User: A tyrosine sits midway along an exposed strand of my target, an RHS repeat domain-containing protein from Gammaproteobacteria. How does my 92-residue minibinder meet that site?

Target: AFGRIVAVDYQVHRAKGPEPFEWVTEQTVVAYAYDDLGRLVSATNAVGESEVYRYDDQHVILERQLAGGASFFWAWERAGKAARCIRHWASFSQMDTQYAWDDNGRVTVHNAD

Starting binder: GESLLQAAVEVFVEILEARHDDPAAQLRELERQIRRRFPDAPDEEIEAAVESIRELASGFDPGQFAILRRFLRAAPPIRSGPNAALRLRPRQ

Expert: That tyrosine is Tyr10. The binder's strand, around residues 85 to 89, pairs with the target's backbone from Val6 to Gln11, while its fourth helix lies across the target's sheet near Val29, Val30 and Tyr32. All structures and binding effects here are computed, with none measured. Each step is compared with the parent, the best design up to that point.

User: What does P76I/P82K/A85Q do, in the binder's long loop and strand?

Expert: It ranks lower. Positions 76 and 82 only graze the target's Gln27 and Trp23, before and after. The binder's Gln85 keeps its backbone pairing and adds a hydrogen bond to the target's Gln11, though Ser58 leaves the target's Phe2. Removing the prolines may loosen the loop, but no substitution is isolated.

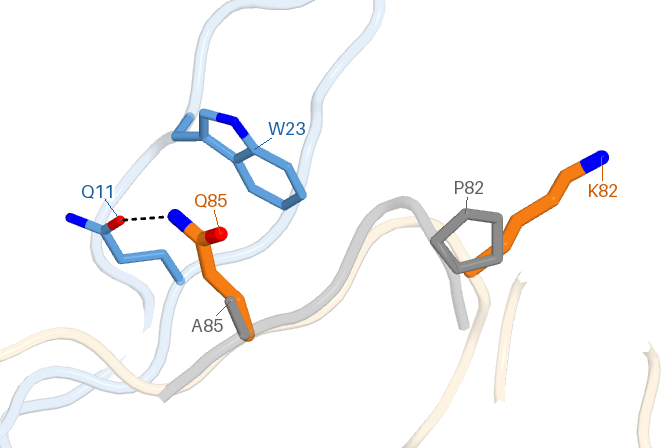
A85Q and P82K beside the target's Gln11 and Trp23, with old side chains gray, new ones orange and target residues blue. The close-ups each come from a single predicted structure, whose polar contacts are dashed; only those that persist from model to model count as bonds in the text.

User: And F60V/F71W/A85E, spread over a loop, the fourth helix and the strand?

Expert: Together they are predicted to be neutral. The smaller Val60 keeps the target's Ile5 but loses Val8 and Tyr32. Trp71 covers the same patch as phenylalanine and also reaches the target's Ser50, while Glu85 keeps alanine's contacts. Gains and losses may cancel.

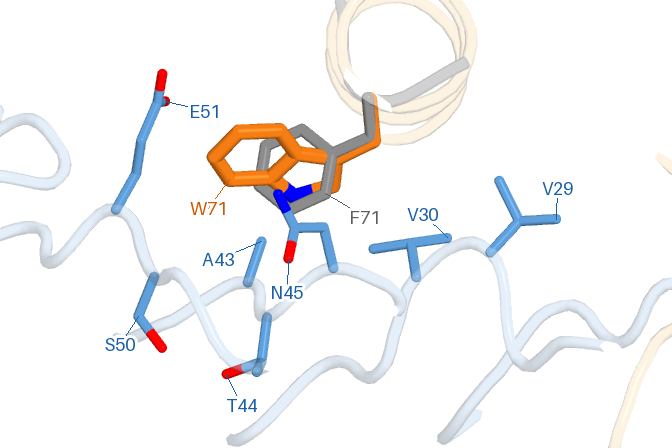
F71W among the target's Val30, Ala43, Asn45, Ser50 and Glu51.

User: What about A75T/R89Y?

Expert: Predicted affinity falls sharply. Position 75 hardly meets the target either way. On the binder's strand, Arg89 forms a salt bridge with the target's Asp9 and a hydrogen bond to Thr28. Tyrosine keeps the backbone pairing but loses both, making it the likelier cause.

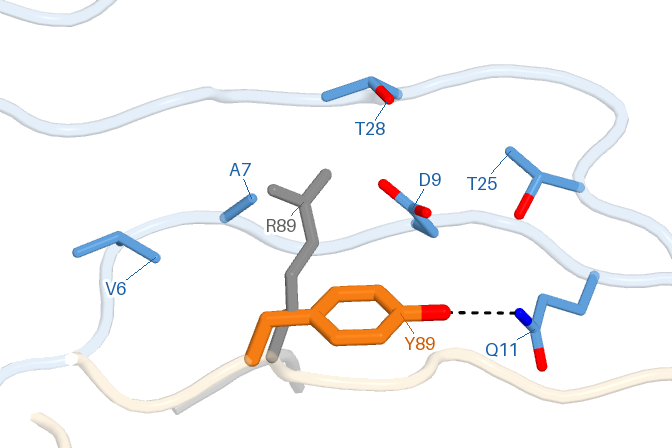
R89Y near the target's Ala7, Asp9 and Thr28.

User: How does I78L fare, in the long loop?

Expert: The modelled interaction gets stronger, and this design becomes the parent. Both side chains rest against the target's Tyr10, but now the binder's Leu5 and Ala84 touch it too. Leucine branches farther from the backbone, which may let these neighbors close around the ring.

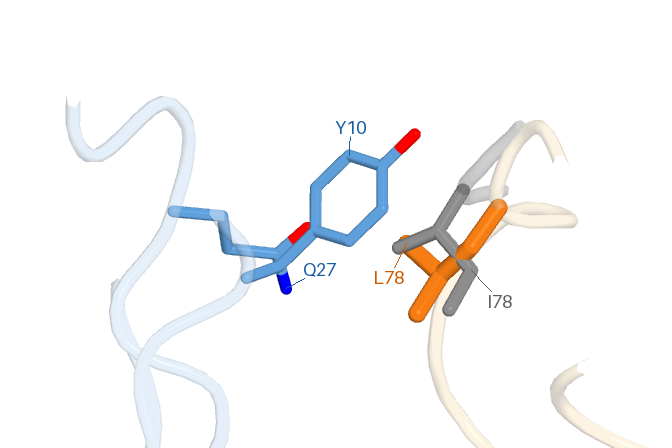
I78L beside the target's Tyr10 and Gln27.

User: What happens with F71I/N83G/R91P?

Expert: The ranking is essentially unchanged, so the parent stays. Ile71 retains the target's Val30 and Asn45 but loses Ala43, Thr44 and Glu51. Gly83 keeps its backbone bond to the target's His13. Near the binder's end, Pro91 gives up a backbone bond to the target's Arg4 but removes a nearby like charge, possibly offsetting the losses.

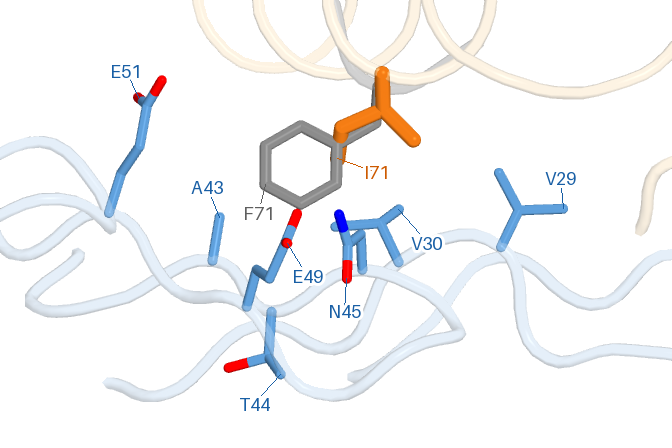
F71I facing the target's Val30, Ala43, Asn45 and Glu51.

User: And A85R alone?

Expert: It is predicted to be neutral. Arginine adds a hydrogen bond and packing against the target's Gln11, while the binder's Phe60 loses the target's Ile5. An exposed hydrogen bond often gains little, because water offers the same partnership.

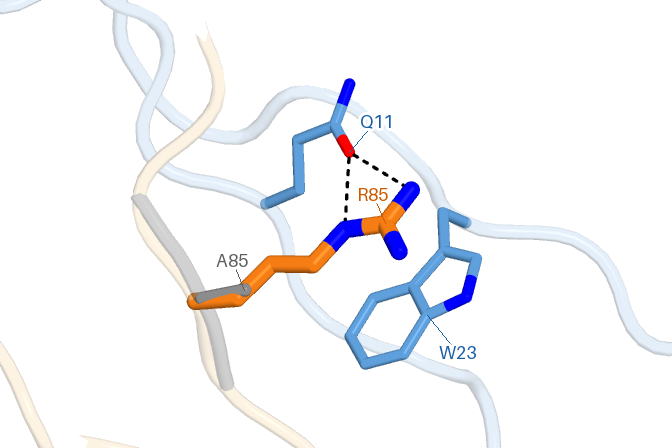
A85R beside the target's Gln11 and Trp23.

User: What does R87E do, in the middle of the strand?

Expert: Predicted affinity falls. The pose changes as the strand slips by two residues: position 87 pairs with the target's Gln11 instead of Asp9, and the binder's Ala85 takes over His13. The binder's Arg79 also loses its backbone bond to the target's Tyr10. Arginine may help set the register, the alignment of the paired strands.

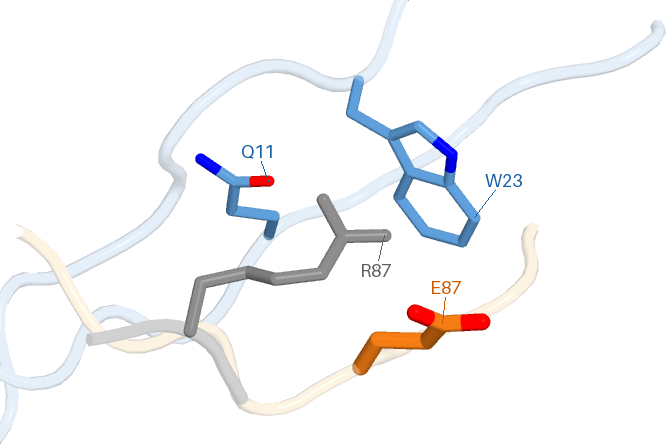
R87E near the target's Gln11 and Trp23, with the old binder overlaid on the new pose.

User: How about Q64R/N83G, in the fourth helix and the long loop?

Expert: This pair ranks higher and is carried forward. The binder's Arg64 keeps glutamine's hydrogen bonds to the target's Tyr32 and Tyr34, and its long side chain now lies against Tyr32. Gly83 gives up packing on the target's His13 but holds the backbone bond, and the binder's Arg87 gains a hydrogen bond to Gln11. Neither substitution can take sole credit.

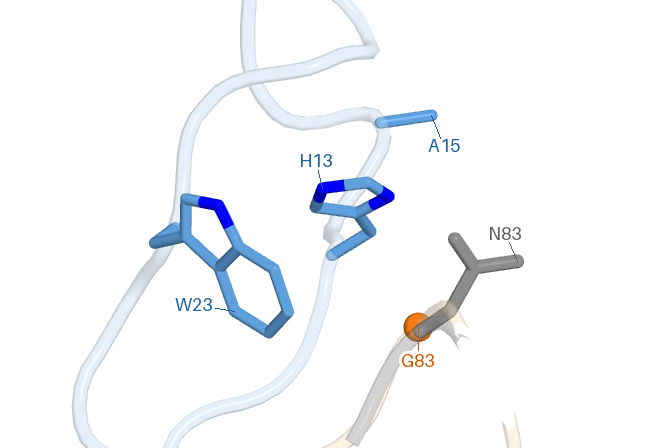
N83G near the target's His13, Ala15 and Trp23.

User: And R87M?

Expert: The modelled interaction gets weaker. Methionine loses arginine's side-chain hydrogen bond to the target's Gln11, and the strand slips as it does with glutamate. Since an uncharged replacement does this too, losing arginine explains the slip better than adding a negative charge does.

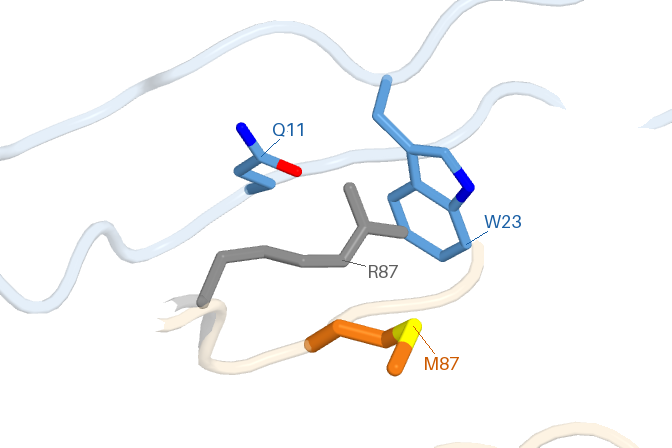
R87M near the target's Gln11 and Trp23, with the old binder overlaid on the new pose.

User: What comes of R79E/L86I?

Expert: The combination is predicted to be deleterious. In the loop, Glu79 keeps the backbone bond to the target's Tyr10 but loses the parent's salt bridge with Glu26. On the strand, Leu86 nestles against the target's Val8 and Tyr10, whereas isoleucine only brushes Val8 and Asp9. Either loss could matter.

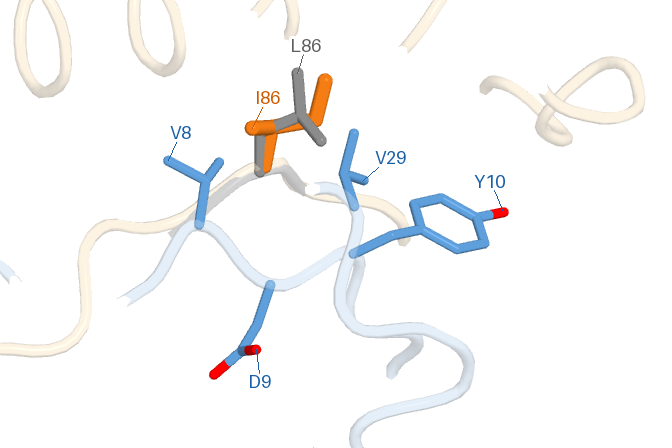
L86I beside the target's Val8, Asp9 and Tyr10.

User: What does A85R do on the current parent?

Expert: Predicted affinity holds steady. Arg85 gains a hydrogen bond to the target's Gln11, while the binder's Arg87 loses its own and its contact with Trp23. The arginines appear to trade roles.

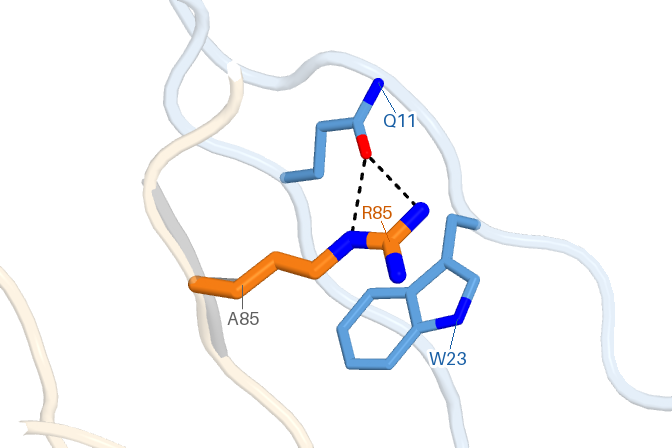
A85R next to the target's Gln11 and Trp23.

User: And L56W/F71I/L88A?

Expert: That design ranks lower. Trp56, in the third helix, still touches the target's Val8, and Ala88 still touches Ile5. Ile71 again covers less of the sheet, but it also appears in a neutral combination, so the bulkier Trp56 or smaller Ala88 may contribute.

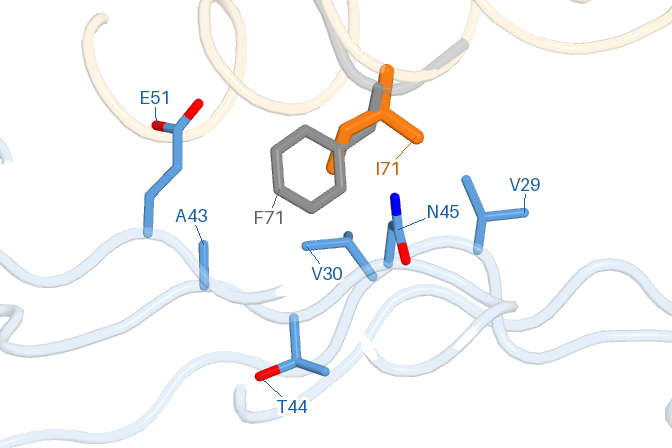
F71I over the target's Val30, Ala43, Thr44 and Asn45.

User: How does A85K compare?

Expert: It is predicted to be neutral. Lysine keeps alanine's backbone pairing with the target's Gln11 and its contact with Trp23, though the binder's Arg87 loses some side-chain contacts. Position 85 seems tolerant, perhaps because its backbone does most of the work.

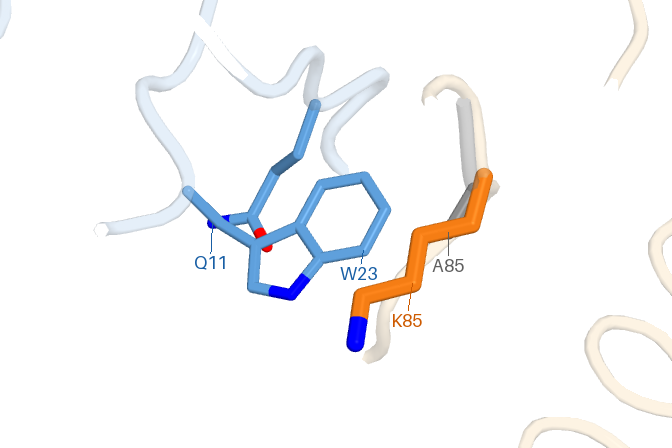
A85K beside the target's Gln11 and Trp23.

User: What about L5I/R89Y, in the first helix and the strand?

Expert: The modelled interaction gets much weaker. The binder's Ile5 still touches the target's Tyr10. Tyr89 finds a hydrogen bond to the target's Gln11 but forfeits the salt bridge with Asp9 and the bond to Thr28. Both designs carrying R89Y drop steeply, which points to Arg89, although it is never changed alone.

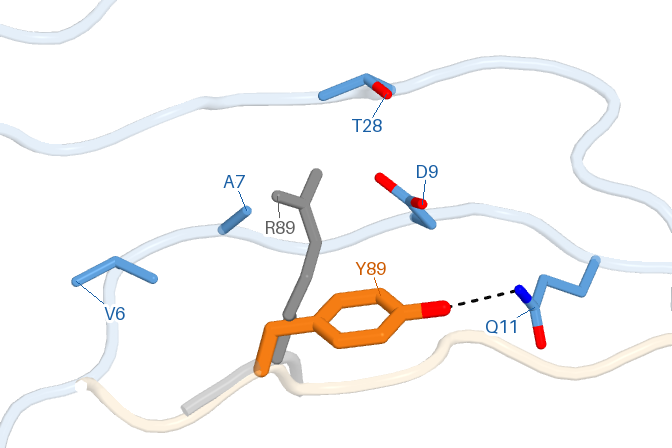
R89Y among the target's Ala7, Asp9, Gln11 and Thr28.

User: And L88R, next door?

Expert: It ranks far lower. Arg88 still touches the target's Ile5, as leucine does, and bonds to the backbone of Gly3, but the binder shifts. Its Leu5, Leu56 and Phe60 lose the target's Tyr10, Val8 and Ile5, respectively. A charge probably sits poorly in this hydrophobic cluster.

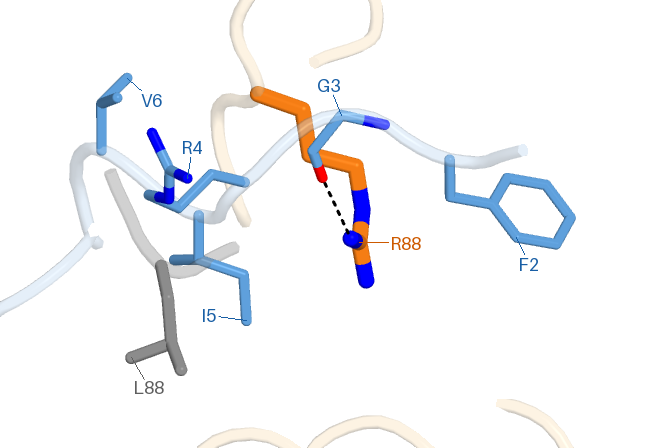
L88R near the target's Gly3 and Ile5, with the old binder overlaid on the new pose.

User: What does L68V do, in the fourth helix?

Expert: Predicted affinity stays about level. The shorter valine barely reaches the target's Val8 and Val29, which leucine contacts. Meanwhile the binder's Phe71 picks up Val29 and Ile67 picks up Ala43, possibly compensating.

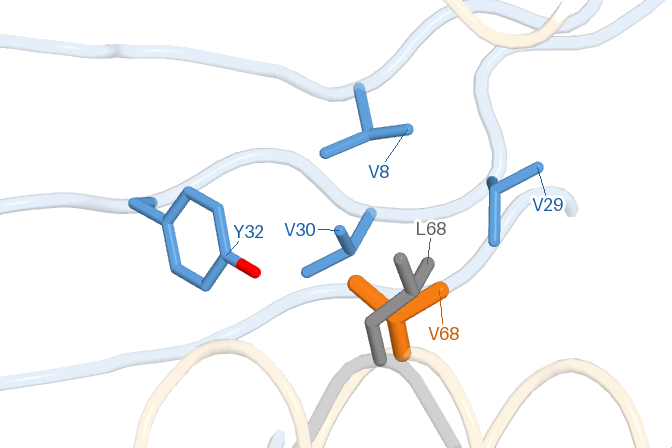
L68V facing the target's Val8, Val29, Val30 and Tyr32.

User: How does L78G/R79F turn out, in the long loop?

Expert: It is predicted to be strongly deleterious. Gly78 has no side chain to cover the target's Tyr10. Phe79 touches that ring, but the backbone bond to it and the salt bridge with Glu26 disappear. The binder's Leu5 also leaves Tyr10, suggesting that the packing around it comes apart.

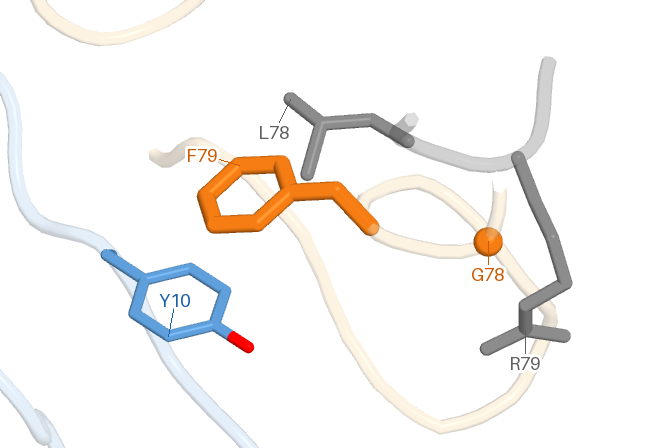
L78G and R79F around the target's Tyr10, with the old binder overlaid on the new pose.

User: And F60L/R79P/A85R?

Expert: Predicted affinity rises, making this the new parent. Leu60 keeps the target's Ile5 and Tyr32 but loses Val8. Pro79 gives up the salt bridge with Glu26, yet keeps the backbone bond to Tyr10 and packs against that residue, perhaps also stiffening the loop. Arg85 again takes over the hydrogen bond to the target's Gln11. A85R alone is neutral, so the other substitutions probably contribute, though neither is isolated.

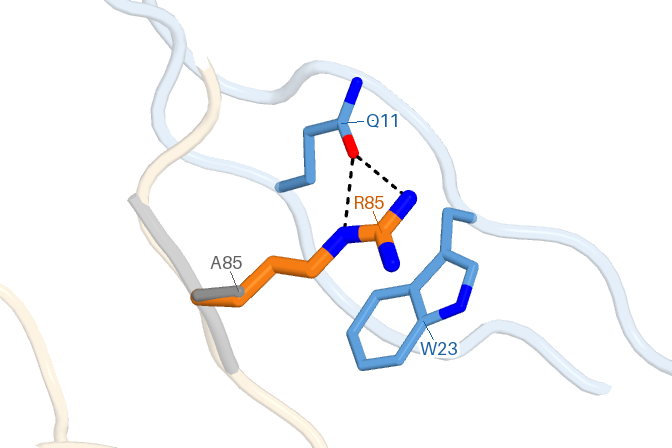
A85R alongside the target's Gln11 and Trp23.

User: What happens with I67K, in the fourth helix?

Expert: The design ranks lower, and the parent stays. Ile67 lies against the target's Tyr32 and Tyr53. Lysine loses both and brings a positive charge near the target's Arg64, while the binder's own Arg64 loses its backbone bond to Tyr32. Lost packing and repulsion probably both count.

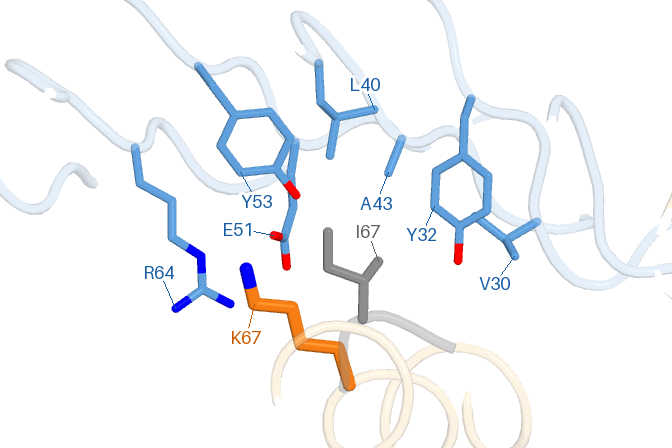
I67K near the target's Tyr32, Tyr53 and Arg64.

User: Which design is best overall?

Expert: The one carrying F60L/Q64R/I78L/R79P/N83G/A85R. It ranks far higher than the start, and its interface is predicted with confidence.

Final binder: GESLLQAAVEVFVEILEARHDDPAAQLRELERQIRRRFPDAPDEEIEAAVESIRELASGLDPGRFAILRRFLRAAPPLPSGPGARLRLRPRQ

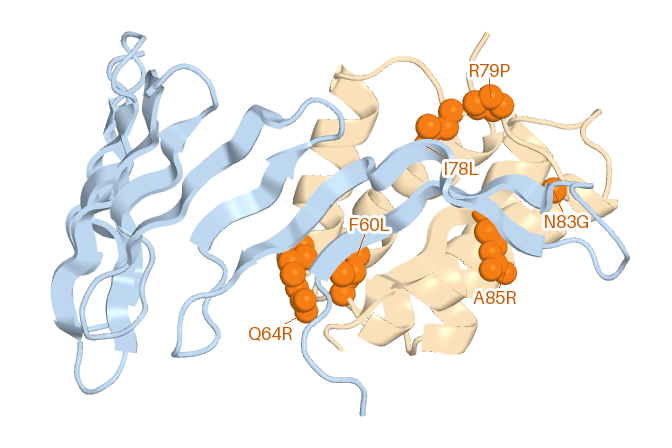
The whole final complex, with the target pale blue, the binder pale orange and side chains that differ from the start as orange spheres.

User: What does this target want from a binder?

Expert: The predictions favor a strand paired in register along the target's Val6 to Gln11. Binder position 87 prefers arginine, apparently to hold that register, and so does 89, which reaches the target's Asp9 and Thr28. Between them and just before them, leucines at 88 and 86 meet the target's hydrophobic Ile5, Val8 and Tyr10. Position 85 accepts alanine, lysine or arginine.

Around the target's Tyr10, the predictions favor close nonpolar packing, with leucine at binder position 78 and a backbone hydrogen bond from 79, a proline in the best design. On the helix, they favor hydrophobic Ile67 against the target's Tyr32 and Tyr53. The best design also has arginine at 64 and phenylalanine at 71, though the evidence for those comes only from combinations, and 68 tolerates valine.

They argue against a positive charge at binder position 67 or 88, replacing the arginine at 87 or 89, and stripping the cover from the target's Tyr10.